The target is an RNA-binding S4 domain-containing protein from an Erysipelotrichia bacterium.

Target sequence: MIVKINTEYIELQQFLKLTDWISSGGEAKIAVKKLKIKIDGAEENRRGRKIYPGSIVEIENKKYEVK

Starting antibody Fv, numbered sequentially along each chain: VH: QVQLQQPGAELVKPGASVKLSCKASGYDNELAFMHWVKQRPGRGLEWIGRINTAIDLPAYNEKFKSKATLQVDKPSSTAYMQLSSLTSEDSAVYYCARDERFQRKRREYWGQGTTLTVSS VL: QAVVTQESALTTSPGETVTLTCRSSTGAVTDDDEANWVQEKPDHLFTGLIGGKPNRQPGVPARFSGSLIGDKAALTITGGQTEDEAIYFCALELDDHLVFGGGTKLTVL

All structures and binding effects described here are computed, and only experiments could confirm them.

## Candidate 1

The starting design, as the first reference, receives heavy L31Y/N52A/L57Y/F102L. Heavy L31 rests against target W21, N52 hydrogen-bonds to target E27 and the W21 backbone, L57 lies against target E27 and I30, and F102 grazes target D20.

Predicted affinity decreases sharply. No reliable binding arrangement emerges, so the cause is uncertain, although alanine cannot form the side-chain bonds of asparagine.

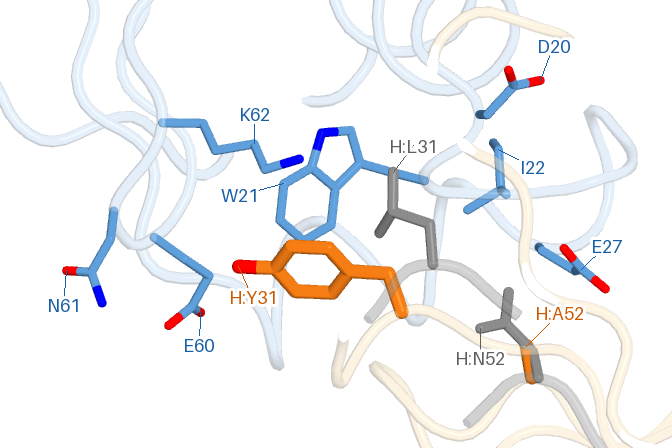
Heavy L31Y/N52A near target W21 and E27, with old side chains gray, new ones orange and target residues blue. The close-ups each come from a single predicted structure, whose polar contacts are dashed; the text follows the consensus of the predictions, so the two can differ.

## Candidate 2

The edits are heavy F33Q/R50T/D56E and light D96H. Heavy F33 contacts target I22 and S23, R50 hydrogen-bonds to target S23, and D56 brushes target K34. Light D96 hydrogen-bonds to target S24.

Predicted affinity decreases. Heavy Q33, heavy T50 and light H96 make no lasting contact, and heavy E56 stays peripheral. A new bond from heavy N29 to target K62 apparently cannot offset the loosened hold on the target's I22–S24 loop.

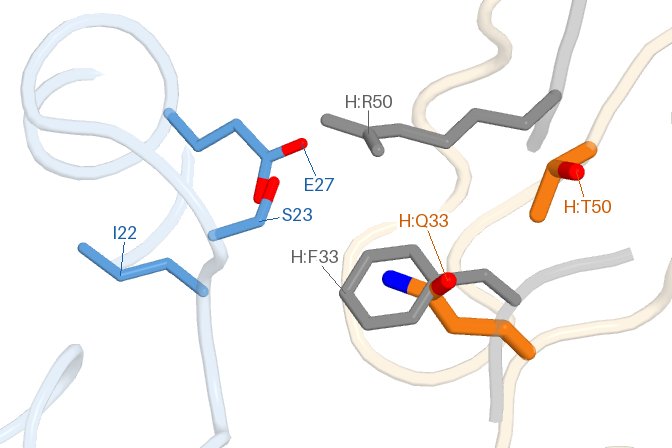
Heavy F33Q/R50T beside target I22, S23 and E27.

## Candidate 3

Heavy L31K/F33Y alters two CDR-H1 residues: the leucine against target W21 and the phenylalanine against target I22 and S23.

The increase in predicted affinity is large, and this candidate becomes the reference. Heavy K31 hydrogen-bonds to the target T19 backbone while lying along D20 and W21. Heavy Y33 contacts target S23 and E27, bonding to both side chains and the S23 backbone. Each edit adds a polar tip to a mostly nonpolar side chain, which probably suits this polar surface, though their contributions cannot be separated.

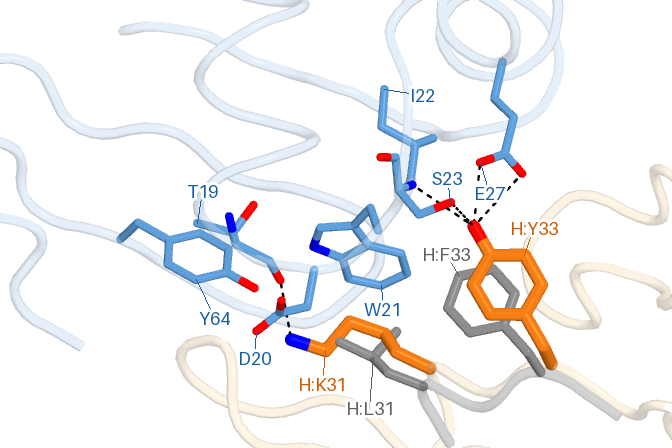
Heavy L31K/F33Y with target T19, D20, W21, S23 and E27.

## Candidate 4

In heavy K31W/R50Y/N52H/F102K, the first three edits replace hydrogen-bond partners of target T19 (K31), S23 (R50), and W21 and E27 (N52). Heavy F102 only skims target D20.

Predicted affinity decreases greatly. Heavy W31 bonds to the target D20 and W21 backbone, and heavy H52 retains the W21 bond, but these positions and Y50 lose the bonds to T19, E27 and S23. The bulkier rings may fit the loop poorly, since heavy A54 and R101 also lose contact.

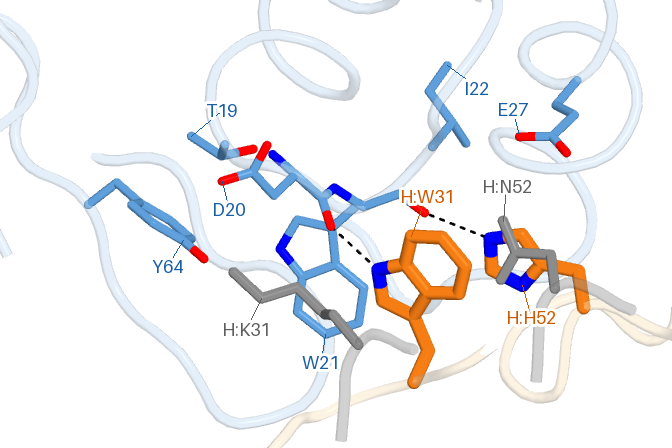
Heavy K31W/N52H near target T19, D20, W21 and E27.

## Candidate 5

Heavy I55L/D56I/L57V/R101I mainly concerns CDR-H2. Heavy I55 sits against target A31, K34 and L35, D56 grazes K34, and L57 meets E27 and I30. In CDR-H3, R101 leans on target D20.

A large decrease in predicted affinity follows, and the complex cannot be modelled reliably. Altered branching against the target helix or loss of positive charge near D20 could be responsible.

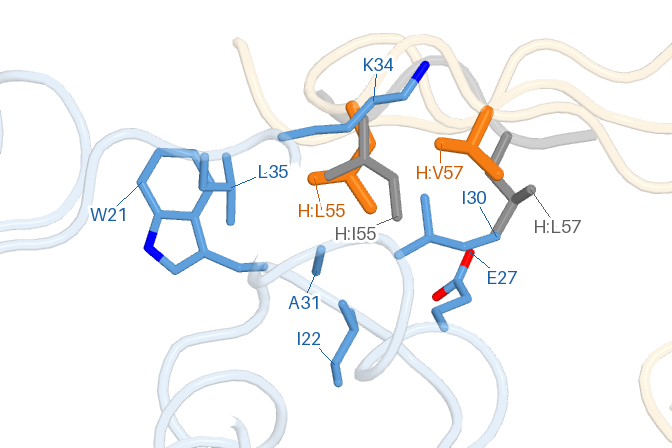
Heavy I55L/L57V facing target E27, I30, A31, K34 and L35.

## Candidate 6

This candidate combines heavy Y33S/N52H/R101K with light D96Y. Heavy Y33 and N52 both bond to target E27 and the adjacent loop, heavy R101 contacts target D20, and light D96 bonds to target S24.

Predicted affinity decreases steeply, leaving no trustworthy structure. Replacing several hydrogen-bonding residues together may remove too much of the polar network.

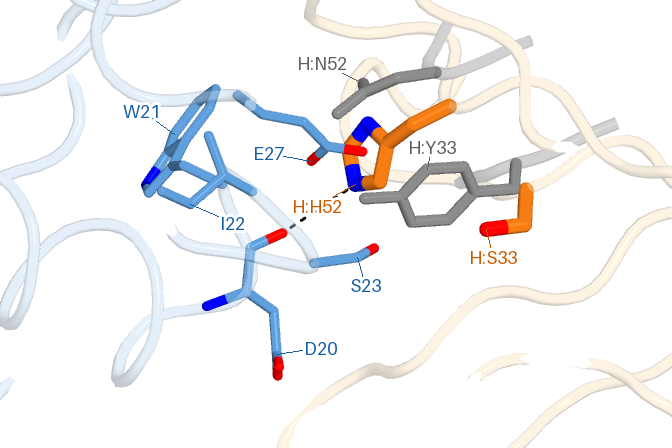
Heavy Y33S/N52H beside target W21, S23 and E27.

## Candidate 7

Heavy Y33N/A54G/R104K is paired with light D96E. Heavy Y33 bridges target S23 and E27, A54 touches target W21, and R104 brushes target D20. Light D96 bonds to target S24.

The result is a large decrease in predicted affinity. Heavy N33 keeps a bond to S23 but no longer reaches E27, while heavy G54 and K104 lack stable contacts. The longer light E96 bonds to the target G26 backbone instead of S24. Reach therefore seems to matter as well as polarity.

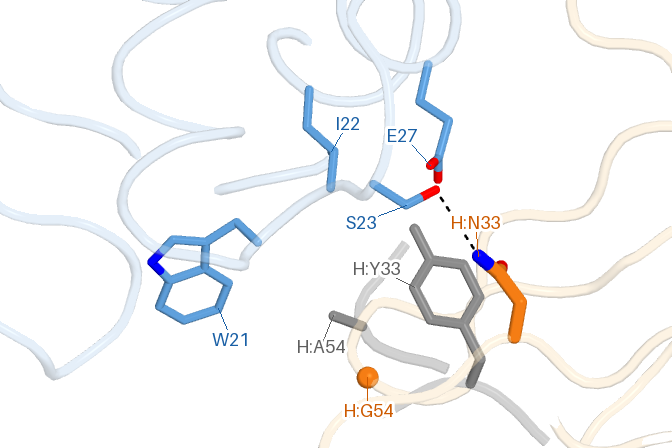
Heavy Y33N/A54G near target W21, S23 and E27.

## Candidate 8

The edits are heavy R104D and light D96G. The arginine lightly touches target D20, and the aspartate bonds to target S24 despite the like charge of nearby E27.

Predicted affinity decreases markedly. Neither replacement holds a contact, and heavy K31 loses touch with D20. The missing S24 bond is a plausible cause, but the charge reversal at heavy 104 may contribute.

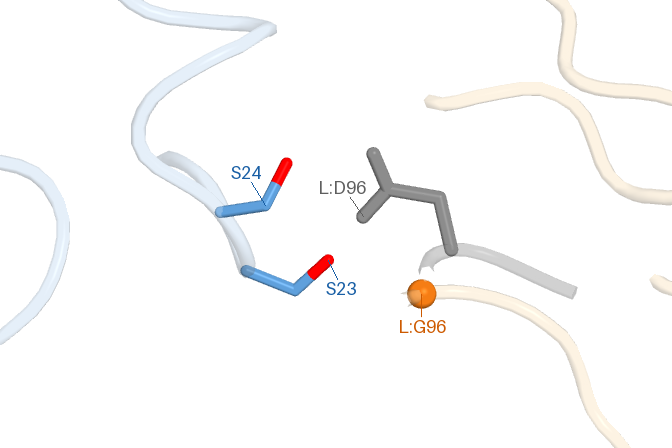
Light D96G beside target S23 and S24.

## Candidate 9

Heavy K31I/N52M replaces the lysine bonded to the target T19 backbone and the asparagine bonded to target W21 and E27.

Again, predicted affinity decreases sharply. Heavy I31 contacts target D20, W21 and K62, and heavy M52 contacts W21, but neither hydrogen-bonds. Although heavy I55 and R104 gain backbone bonds, nonpolar contact appears a poor substitute at this pair of positions.

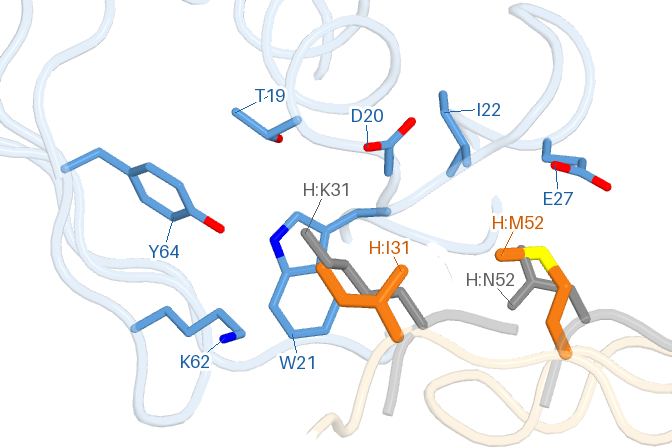
Heavy K31I/N52M with target T19, W21, E27 and K62.

## Candidate 10

With heavy I55F/L57F/F102H/R104N, rings replace the aliphatic residues lying along the target's E27–L35 stretch. Heavy F102 and R104 both skirt target D20.

Predicted affinity shows a large decrease. Heavy F55 nevertheless extends its contacts to target I22, E27 and I30, F57 keeps its partners, and H102 bonds to D20. Heavy N104 has no stable contact, and R101 takes over from R50 in bonding to target S23. These contacts do not explain the decrease.

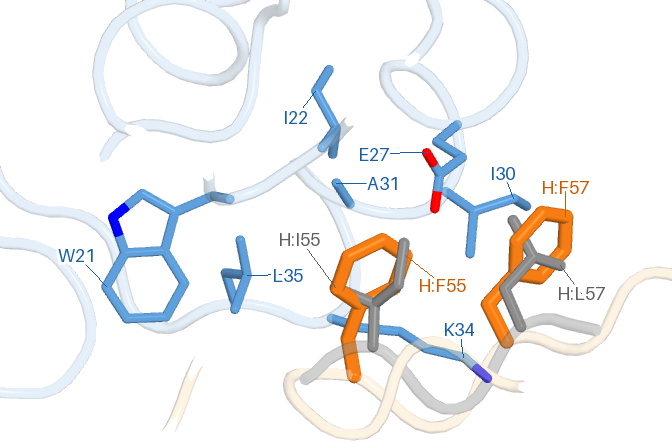
Heavy I55F/L57F against target I22, E27, I30, A31, K34 and L35.

## Candidate 11

Heavy K31E/N52Y changes the residues that bond to the target backbone at T19 and W21, respectively, with N52 also reaching E27.

Predicted affinity decreases greatly, and no dependable complex is obtained. Glutamate cannot donate lysine's hydrogen bond and brings negative charge toward target D20, while tyrosine may be too large for asparagine's place.

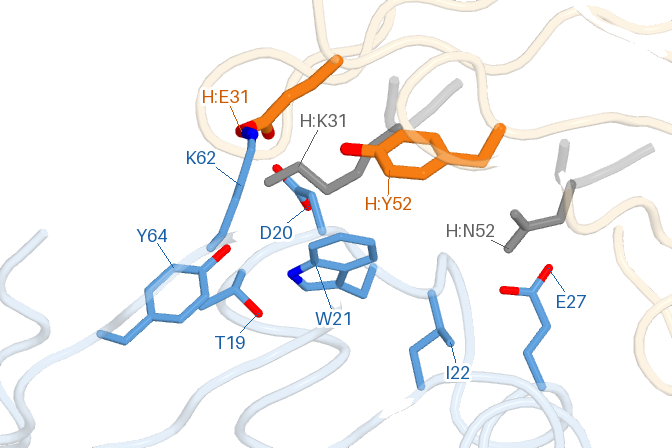
Heavy K31E/N52Y near target T19, D20, W21 and E27.

## Candidate 12

Heavy L57P/F102Y edits the leucine against target E27 and I30 and the phenylalanine at the margin of target D20.

A steep decrease in predicted affinity results, with the binder's placement unresolved. Proline may distort CDR-H2 or forfeit leucine's fit, though an effect of the tyrosine cannot be excluded.

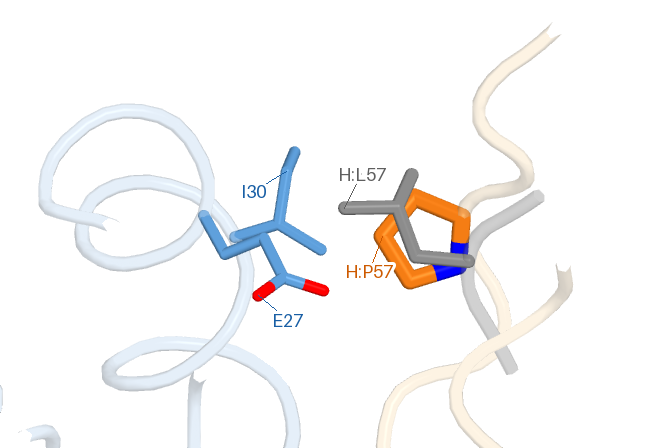
Heavy L57P beside target E27 and I30.

## Candidate 13

Heavy K31A/R50P/I55V accompanies light D96F. Heavy K31, heavy R50 and light D96 bond to target T19, S23 and S24, respectively, and heavy I55 contacts target A31, K34 and L35.

Predicted affinity decreases by a wide margin. Heavy V55 preserves those contacts and adds a backbone bond to K34. The likelier cause is that heavy A31, heavy P50 and light F96 all lose their predecessors' hydrogen bonds.

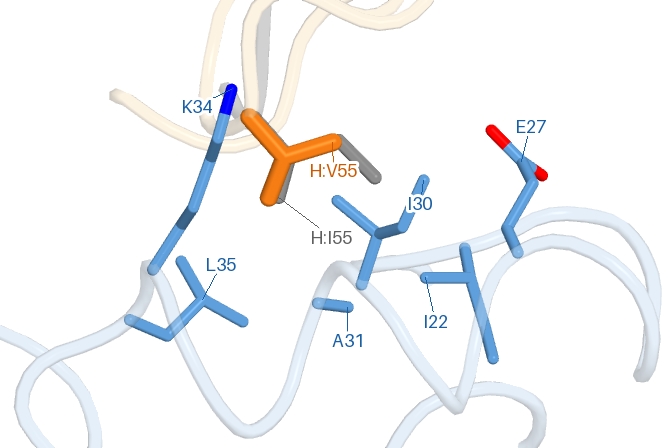
Heavy I55V facing target A31, K34 and L35.

## Candidate 14

Heavy R50N/R101Q exchanges two arginines, one bonded to target S23 and the other resting on target D20.

The decrease in predicted affinity is large. Heavy N50 loses S23, and although Q101 still touches D20, heavy Q103 loses its backbone bond to that residue. Removing positive charge may be costly on a face that includes the acidic D20 and E27.

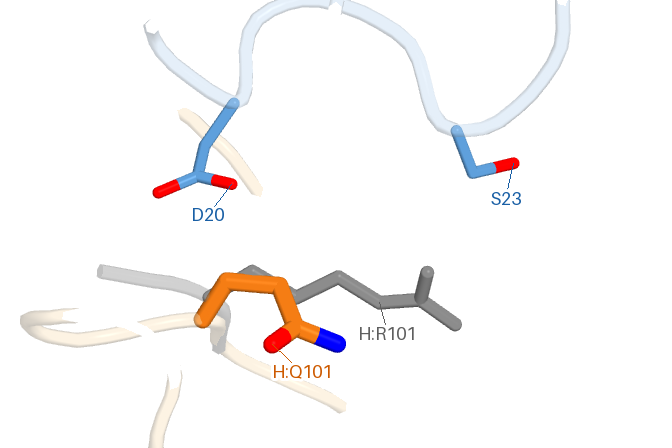
Heavy R101Q near target D20 and S23.

## Candidate 15

The edits are heavy E30I/F102D/Q103M/R104G. Heavy E30 has no persistent contact, F102 and R104 graze target D20, and Q103 makes a backbone bond to it.

Predicted affinity increases, making this the new reference. Heavy M103 keeps the backbone bond and settles against target M1 and T19, and heavy G104 adds a backbone bond to D20. Heavy D102 remains marginal, and heavy I30 makes no stable contact. Methionine's nonpolar reach and glycine's flexibility may seat CDR-H3 more closely, but no edit is tested alone.

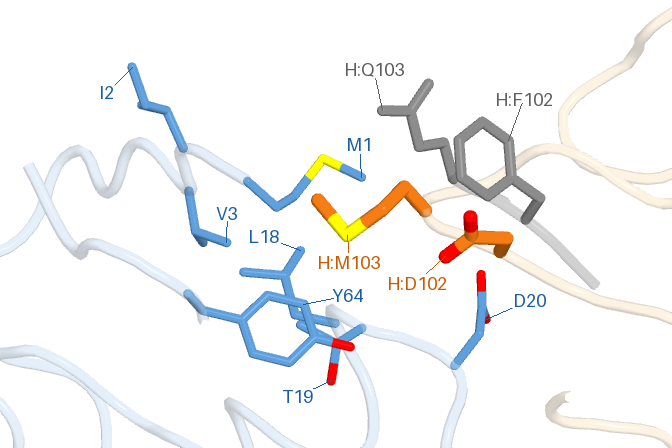
Heavy F102D/Q103M with target M1, T19 and D20.

## What the predictions favor

The best design is candidate 15, which carries heavy E30I/L31K/F33Y/F102D/Q103M/R104G. Its predicted affinity is far higher than that of the starting design, and its interface is modelled with confidence.

Final sequence: VH: QVQLQQPGAELVKPGASVKLSCKASGYDNIKAYMHWVKQRPGRGLEWIGRINTAIDLPAYNEKFKSKATLQVDKPSSTAYMQLSSLTSEDSAVYYCARDERDMGKRREYWGQGTTLTVSS VL: QAVVTQESALTTSPGETVTLTCRSSTGAVTDDDEANWVQEKPDHLFTGLIGGKPNRQPGVPARFSGSLIGDKAALTITGGQTEDEAIYFCALELDDHLVFGGGTKLTVL

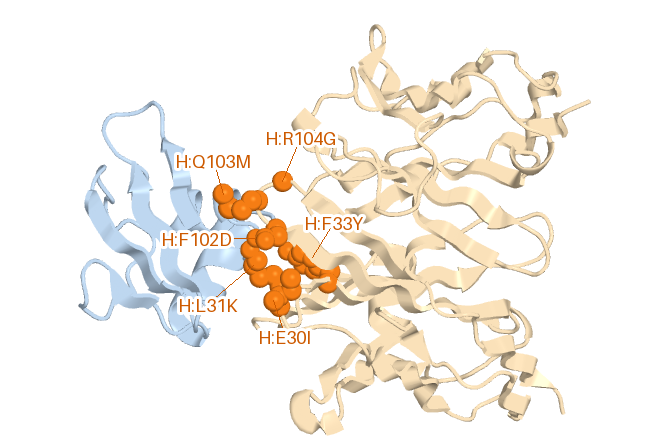
The final complex, with the target pale blue, the binder pale orange and side chains that differ from the start as orange spheres.

The predictions favor hydrogen-bonding side chains of suitable length along the target's T19–S24 stretch and at E27. These are heavy K31 for the T19 backbone, heavy Y33 for S23 and E27, heavy N52 for W21 and E27, and light D96 for S24. Heavy R101 contacts D20 and, in the final model, bonds to S23 in place of R50. Heavy R50 still seems worth keeping, since predicted affinity decreases in every candidate that replaces it.

Modest nonpolar side chains complete the modelled interface: heavy A54 on target W21, heavy I55 and L57 along the target helix, and heavy M103 on target M1 and T19, with G104 offering its backbone to D20.

The predictions disfavor trading the polar anchors for purely hydrophobic residues, shortening heavy Y33, and placing aromatic rings or proline at the CDR-H2 contacts. Because every candidate combines edits, these preferences are inferences from groups of changes, and extra contact alone does not guarantee higher predicted affinity.